# Binding a mixed surface on the ribonuclease P protein

This site on the ribonuclease P protein component of a Saprospiraceae bacterium sets exposed hydrophobic side chains among lysines and open backbone groups. A binder must cover the greasy patches while leaving the polar groups with partners or access to water. All structures and binding effects here are computed, not measured, and may be mistaken.

Target: MADLNLGSNQRLKHQKLIARLFKEGHSLFSYPFKLLWLPVESRSGSPFLFSVSIPKKTFPLAVQRNRLKRQTREAFRLQQLDIPEYPGRSVALMYIYVGKEAISYTSIDRSIRYLTKLLKKSIRKSNPPDV

Starting antibody Fv: VH: QVQLVQSGAEVKKPGASVKVSCKASGYTFSNYKISWVRQAPGQGLEWMGVINGQGAHFYAQKLQGRVTMTTDTSTSTAYMELRSLRSDDTAVYYCARTYRQYLDVWGQGTTVTVSS VL: DIQMTQSPSSLSASVGDRVTITCRASEDVLVGVSWYQQKPGKAPKLLIYAASYLHTGVPSRFSGSGSGTDFTLTISSLQPEDFATYYCQQFMYQPTFGQGTKLEIK

This is the structural model for those sequences.
Amino acid sequence: MADLNLGSNQRLKHQKLIARLFKEGHSLFSYPFKLLWLPVESRSGSPFLFSVSIPKKTFPLAVQRNRLKRQTREAFRLQQLDIPEYPGRSVALMYIYVGKEAISYTSIDRSIRYLTKLLKKSIRKSNPPDV
Amino acid sequence: QVQLVQSGAEVKKPGASVKVSCKASGYTFSNYKISWVRQAPGQGLEWMGVINGQGAHFYAQKLQGRVTMTTDTSTSTAYMELRSLRSDDTAVYYCARTYRQYLDVWGQGTTVTVSS
Amino acid sequence: DIQMTQSPSSLSASVGDRVTITCRASEDVLVGVSWYQQKPGKAPKLLIYAASYLHTGVPSRFSGSGSGTDFTLTISSLQPEDFATYYCQQFMYQPTFGQGTKLEIK
């Protein structure tokens, strides 16, 4: 069984890379998530750089936000082998929670699986759709 | 060259529905999303939702249950249907091409008037 | 929903003036802000995306700055054709517009 853990080299933390996601990134939607993605140059060798953003206004308690972040990371960790590598680059990924309320892990997992399907389609070598 | 052309003005009674069309030209329709934005008379802009060429959509929470956005890739046309109309739905309705995350090309707008 | 609050709601200025319009988000939106110009009877037009990048064809007198919750749009030397209403929009979450700033030219 392949190792599905998210190491530090797979996390999206660099401020300039995050800014590039908003400048150049493509968006995908599967309620309650918006996914921003962009191929970027990375020295880590990791195929992905992952982050999750949960809005403080909707979820004012840190424990609520941290639970949603952990559930989202777990769902992504289980799907990451299904995402094709972009030749010569890492794919920066930001999952943004746009839902009004917390949802079950099963519903999070379903949304992440659907976003993974959309992302595979968008990574095609020619001209990926801006969905 | 990139152009979005919307259907004509409509007058509706409360409780009716309206369906506005937005025909795209000058680009590969299925590669971009279409957003819908409305503007009540003398008011600011209100985002309504977004749909892609595959039918995936995300609606403003306020409009959930009353709005349906669809696309027809064979005619490069997006549609927005708003049901159970009320007088405060009177507005100009715009479609806009969503490139990445911003609205780079807008239609001319469609005036919808809801009056009894 | 993320509220975007613009200041001022309206202003008058002369040709050649430097004009600054501000926008405050109720939530940290990183650089997920765009600015739009709308002239009377016309559809909005994109000016600035990702807080600070000029859209193609926008005159260089327009600039944007900010990150997090505080954003500004600046017109360095106001021209007669800049009479319009200006909207900020956050697009990180469910997109929301500010209430608009009406710029009148004397």

HC and LC mark the antibody's heavy and light chains, each numbered sequentially. Residues without a chain label belong to the target.

## The helix and the neighboring strand

HC V50I + LC Y49E + LC A50E is predicted to weaken binding greatly relative to the start. Originally, HC V50 rests on F29, LC A50 lies against K23, and LC Y49 grazes that lysine. Glutamates might seem to suit a lysine, but no reliable pose emerges, so crowding or buried charge is only a guess.

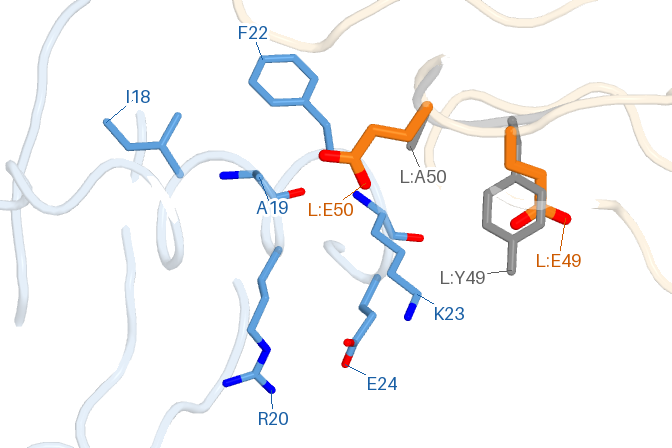
LC A50E + LC Y49E near F22 and K23, overlaid on the earlier pose, with old side chains gray, new ones orange and target residues blue. Throughout, dashed lines are the polar contacts of just the one model drawn; the text follows the consensus of the predictions, so the two can differ.

HC N52Y + HC A56T is predicted to strengthen binding. Neither original residue makes a steady contact. The tyrosine now lies against L28 and F29 and hydrogen-bonds to the F29 backbone, while the threonine brushes F29 and L118. This added coverage may outweigh a lost hydrogen bond from HC K33 to S27. Both edits carry forward in the running best.

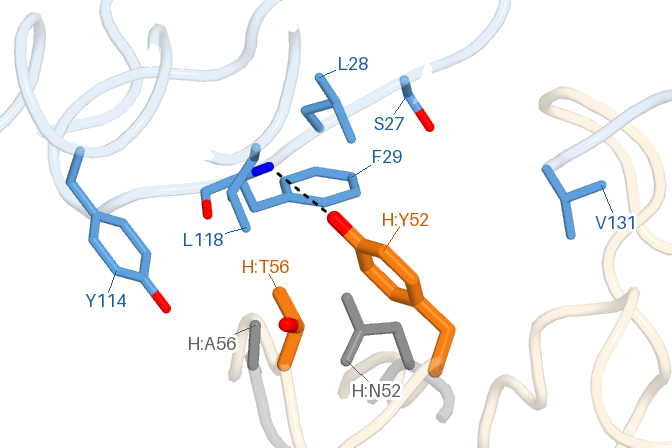
HC N52Y + HC A56T near L28, F29 and L118.

## Around F22 and E24

With HC Y99K + LC V29W + LC F91L, binding is predicted to weaken sharply. In the running best, HC Y99 meets D130, LC V29 skims F22, and LC F91 covers F22 while its backbone bonds to K34. The variant cannot be placed confidently, perhaps because the fit around F22 is disturbed.

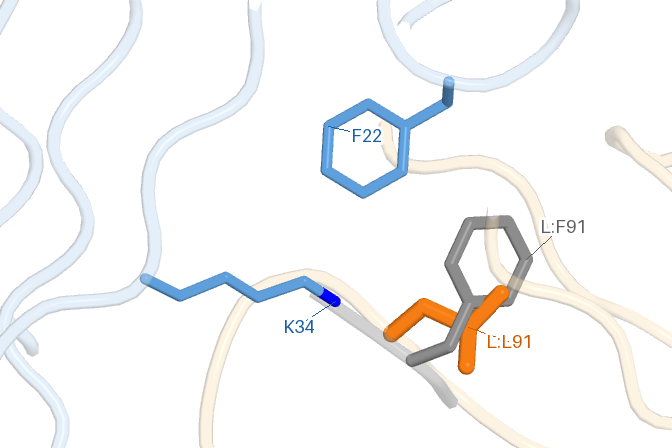
LC F91L beside F22 and K34.

LC Y53E + LC M92S + LC Y93V is predicted to weaken binding severely. The original side chains cover K23, F22 with I96, and P55 with I96, respectively. Smaller or more polar replacements plausibly sacrifice that coverage, though no dependable pose confirms it.

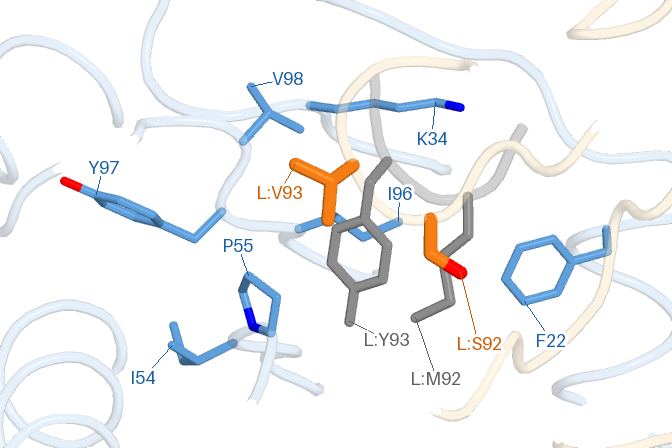
LC Y93V + LC M92S near F22, P55 and I96, overlaid on the earlier pose.

For HC Y99K + HC R100H + LC M92F, the prediction is much weaker binding. The lysine only grazes D130, but the histidine keeps arginine's bond to the E24 backbone and adds bonds to G25 and D130. The phenylalanine extends methionine's contacts to S53 and M94, and HC K33 regains S27. These mostly richer contacts do not explain the result.

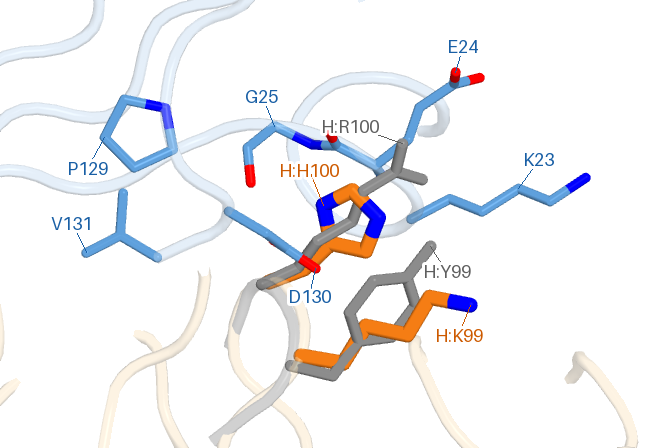
HC R100H + HC Y99K near E24, G25 and D130.

HC N31S + HC Y99K + LC M92K is predicted to leave binding about unchanged, and is not kept. Both HC edits shift contacts along the target's tail, from P129 to V131. LC K92 still touches F22 and I96 and adds a hydrogen bond to S53, suggesting that lysine's long hydrocarbon stem can stand in for methionine.

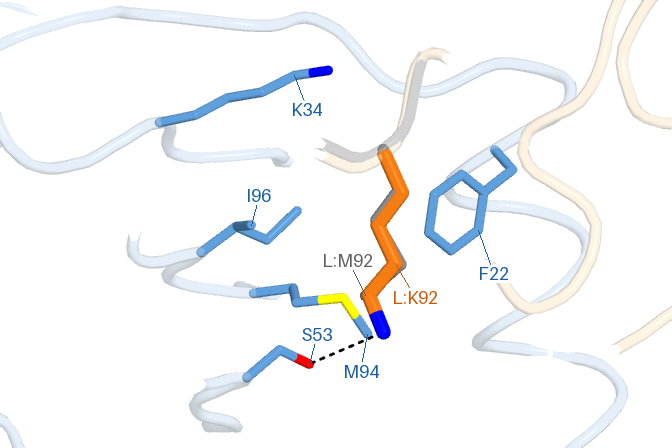
LC M92K among F22, S53 and I96.

HC R100G + LC V29L is predicted to weaken binding greatly. Glycine removes the side chain that lies against E24, and leucine enlarges a residue at the edge of F22. Lost contact or a floppier loop could be responsible, but the new pose is uncertain.

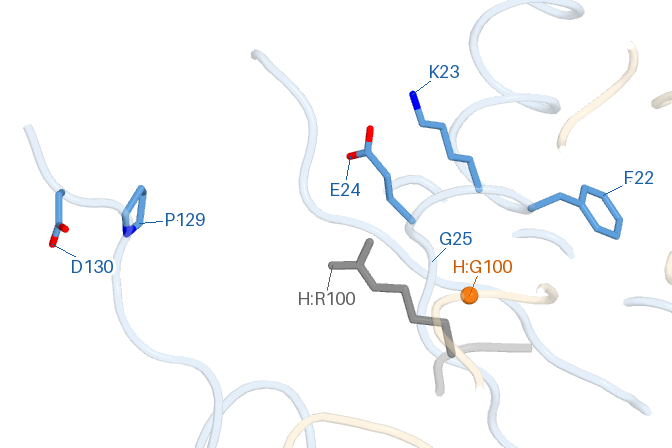
HC R100G near E24 and G25.

The pair HC Q101F + LC V31D is predicted to weaken binding sharply. HC Q101 hydrogen-bonds to K34 and the L21 backbone, which a phenyl ring cannot do. Aspartate puts charge where LC V31 meets nonpolar A19 and F22. With no reliable pose, either mismatch remains a candidate.

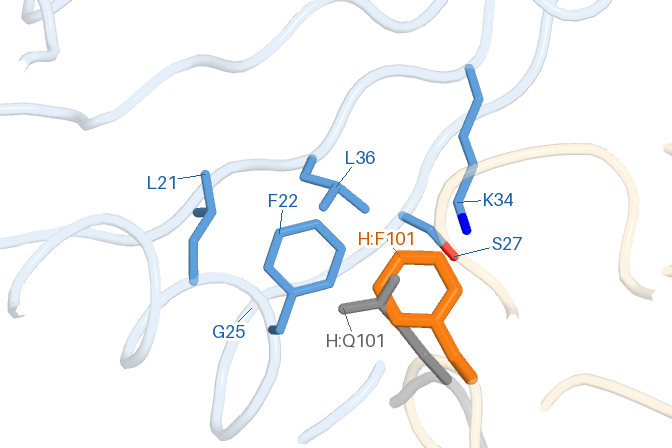
HC Q101F near L21, K34 and L36, overlaid on the earlier pose.

## The patch at P55, I96 and V98

Under HC Y99K + LC Y49P + LC Y93H, predicted binding weakens greatly. The first two edits lose contact with D130 and K23. Histidine keeps P55 but not I96, perhaps because its ring is too small to span both. HC Y52 also loses its bond to F29.

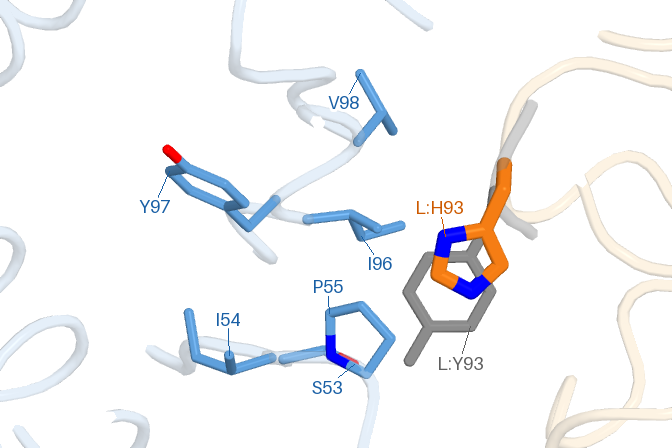
LC Y93H beside P55 and I96.

HC F58T + HC Y99F + LC Y93K is predicted to weaken binding severely. Threonine keeps F29 but gives up V98, phenylalanine leaves D130, and lysine trades I96 for V98. HC V50 and HC Y52 also lose contacts at L28 and F29, suggesting that the heavy chain sits differently.

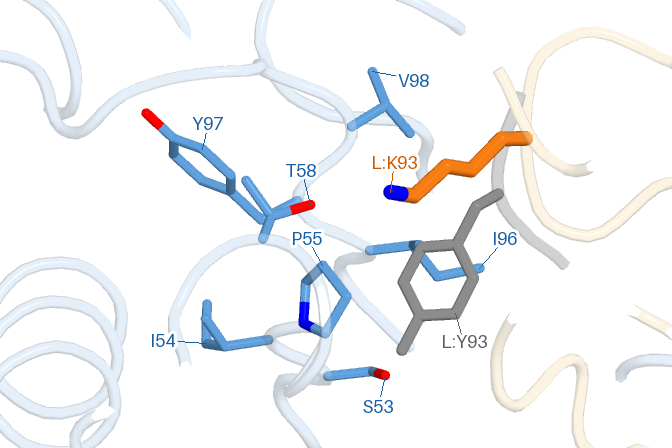
LC Y93K near P55, I96 and V98.

Combining HC K33R + HC F58T + LC Y93Q is predicted to weaken binding greatly. Arginine exchanges F29 for a bond to the S27 backbone, threonine loses V98, and glutamine leaves P55 and I96 for V98. HC V50 and HC Y52 again lose contacts. New ones at G25 and K23 apparently cannot replace so much hydrophobic packing.

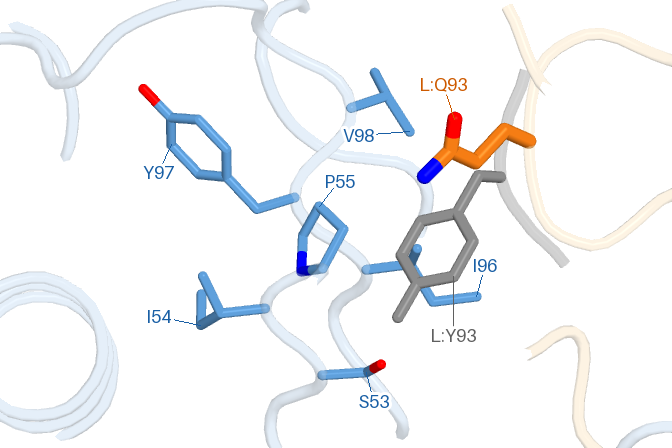
LC Y93Q beside P55, I96 and V98.

With HC R100G + LC Y93N, binding is predicted to weaken steeply. Glycine loses E24 and only brushes G25 and S27, while asparagine reaches V98 instead of P55 and I96. The heavy chain's hold on F29 also thins, so the cost may be spread across the interface.

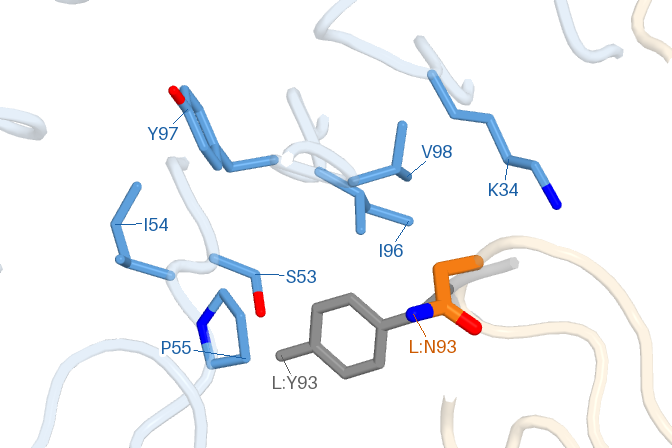
LC Y93N near P55, I96 and V98.

## F29 and the flanking loops

HC V50W + LC V29Y + LC Y53W is predicted to weaken binding greatly. The original residues touch F29, F22 (lightly) and K23, and every replacement is bulkier. Overcrowding is a reasonable inference, although there is no trustworthy pose to inspect.

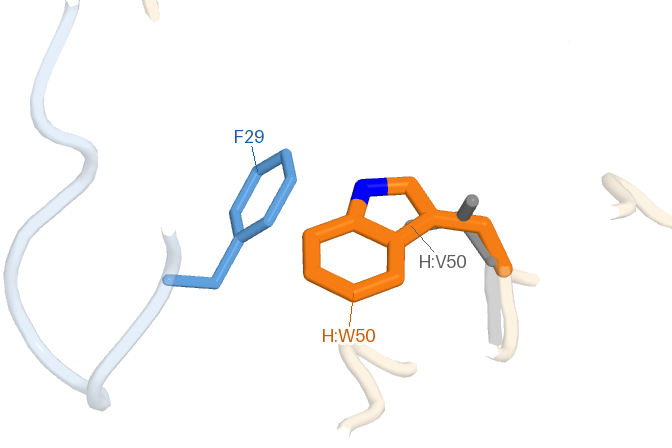
HC V50W beside F29, overlaid on the earlier pose.

For HC S30G + HC Y99R + LC E27D, predicted binding stays about level, and the running best stands. Aspartate preserves glutamate's bonds to the K56 and K57 backbone, so either length of acid seems to serve. Arginine keeps the D130 contact and glycine grazes V131. A new salt bridge from HC R100 to D130 comes with no clear net gain.

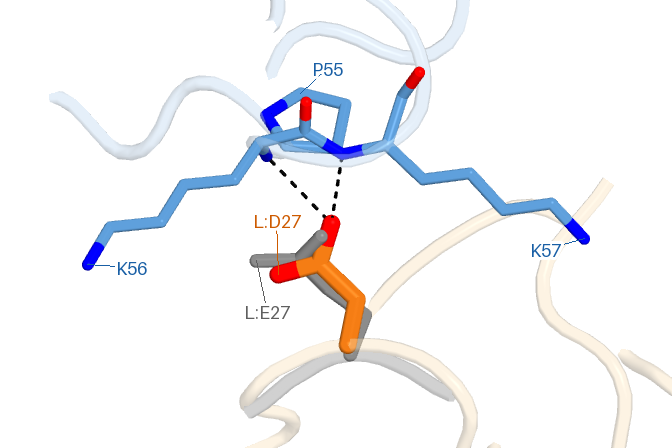
LC E27D beside P55, K56 and K57.

HC N31S + HC Y52Q + HC R100H is predicted to strengthen binding, and becomes the running best. Serine brushes P129 instead of V131, and glutamine gives up tyrosine's contacts to graze S27. Histidine bonds to the backbone of both E24 and G25, where arginine bonds only to E24. HC K33 regains S27, and LC D1 forms a salt bridge with target K100.

These polar gains may outweigh the lost ring, but no edit is isolated. HC R100H fares poorly alongside HC Y99K + LC M92F, so its partners appear to matter.

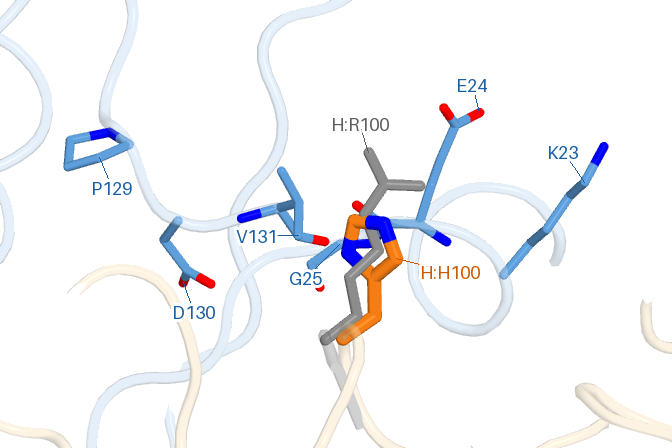
HC R100H near E24, G25 and D130.

## The whole interface

The best design overall differs from the start by HC N31S + HC N52Q + HC A56T + HC R100H.

Its sequence: VH: QVQLVQSGAEVKKPGASVKVSCKASGYTFSSYKISWVRQAPGQGLEWMGVIQGQGTHFYAQKLQGRVTMTTDTSTSTAYMELRSLRSDDTAVYYCARTYHQYLDVWGQGTTVTVSS VL: DIQMTQSPSSLSASVGDRVTITCRASEDVLVGVSWYQQKPGKAPKLLIYAASYLHTGVPSRFSGSGSGTDFTLTISSLQPEDFATYYCQQFMYQPTFGQGTKLEIK

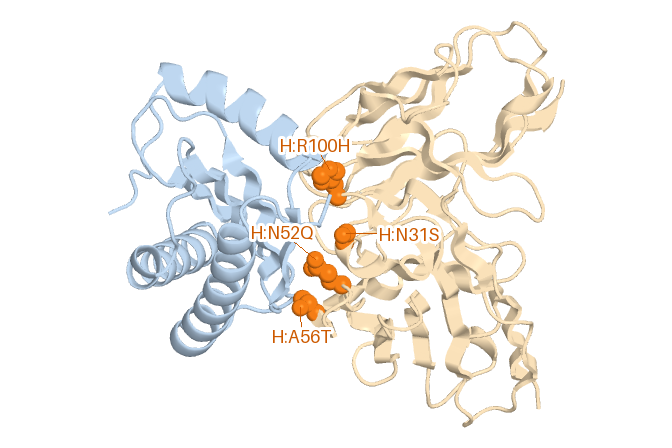
The final complex, with the target pale blue, the binder pale orange and changed side chains as orange spheres.

The predictions favor hydrophobic cover on three patches: LC L30, LC V31, LC F91 and LC M92 around F22; compact HC V50 and aromatic HC F58 on F29; and LC Y93 across P55 and I96. Every design replacing that tyrosine has much weaker predicted binding, though always with other edits present. At LC 92, a long, flexible side chain appears suitable.

They also favor polar partners for the target's backbone and side chains: HC K33 at S27, histidine or arginine at HC 100 for E24, HC Q101 at K34, and an acid at LC 27 for K56 and K57. HC 52 accepts tyrosine or glutamine. The disfavored combinations put glycine at HC 100, extra bulk at HC 50 or LC 29, or new acids against the helix bearing F22 and K23.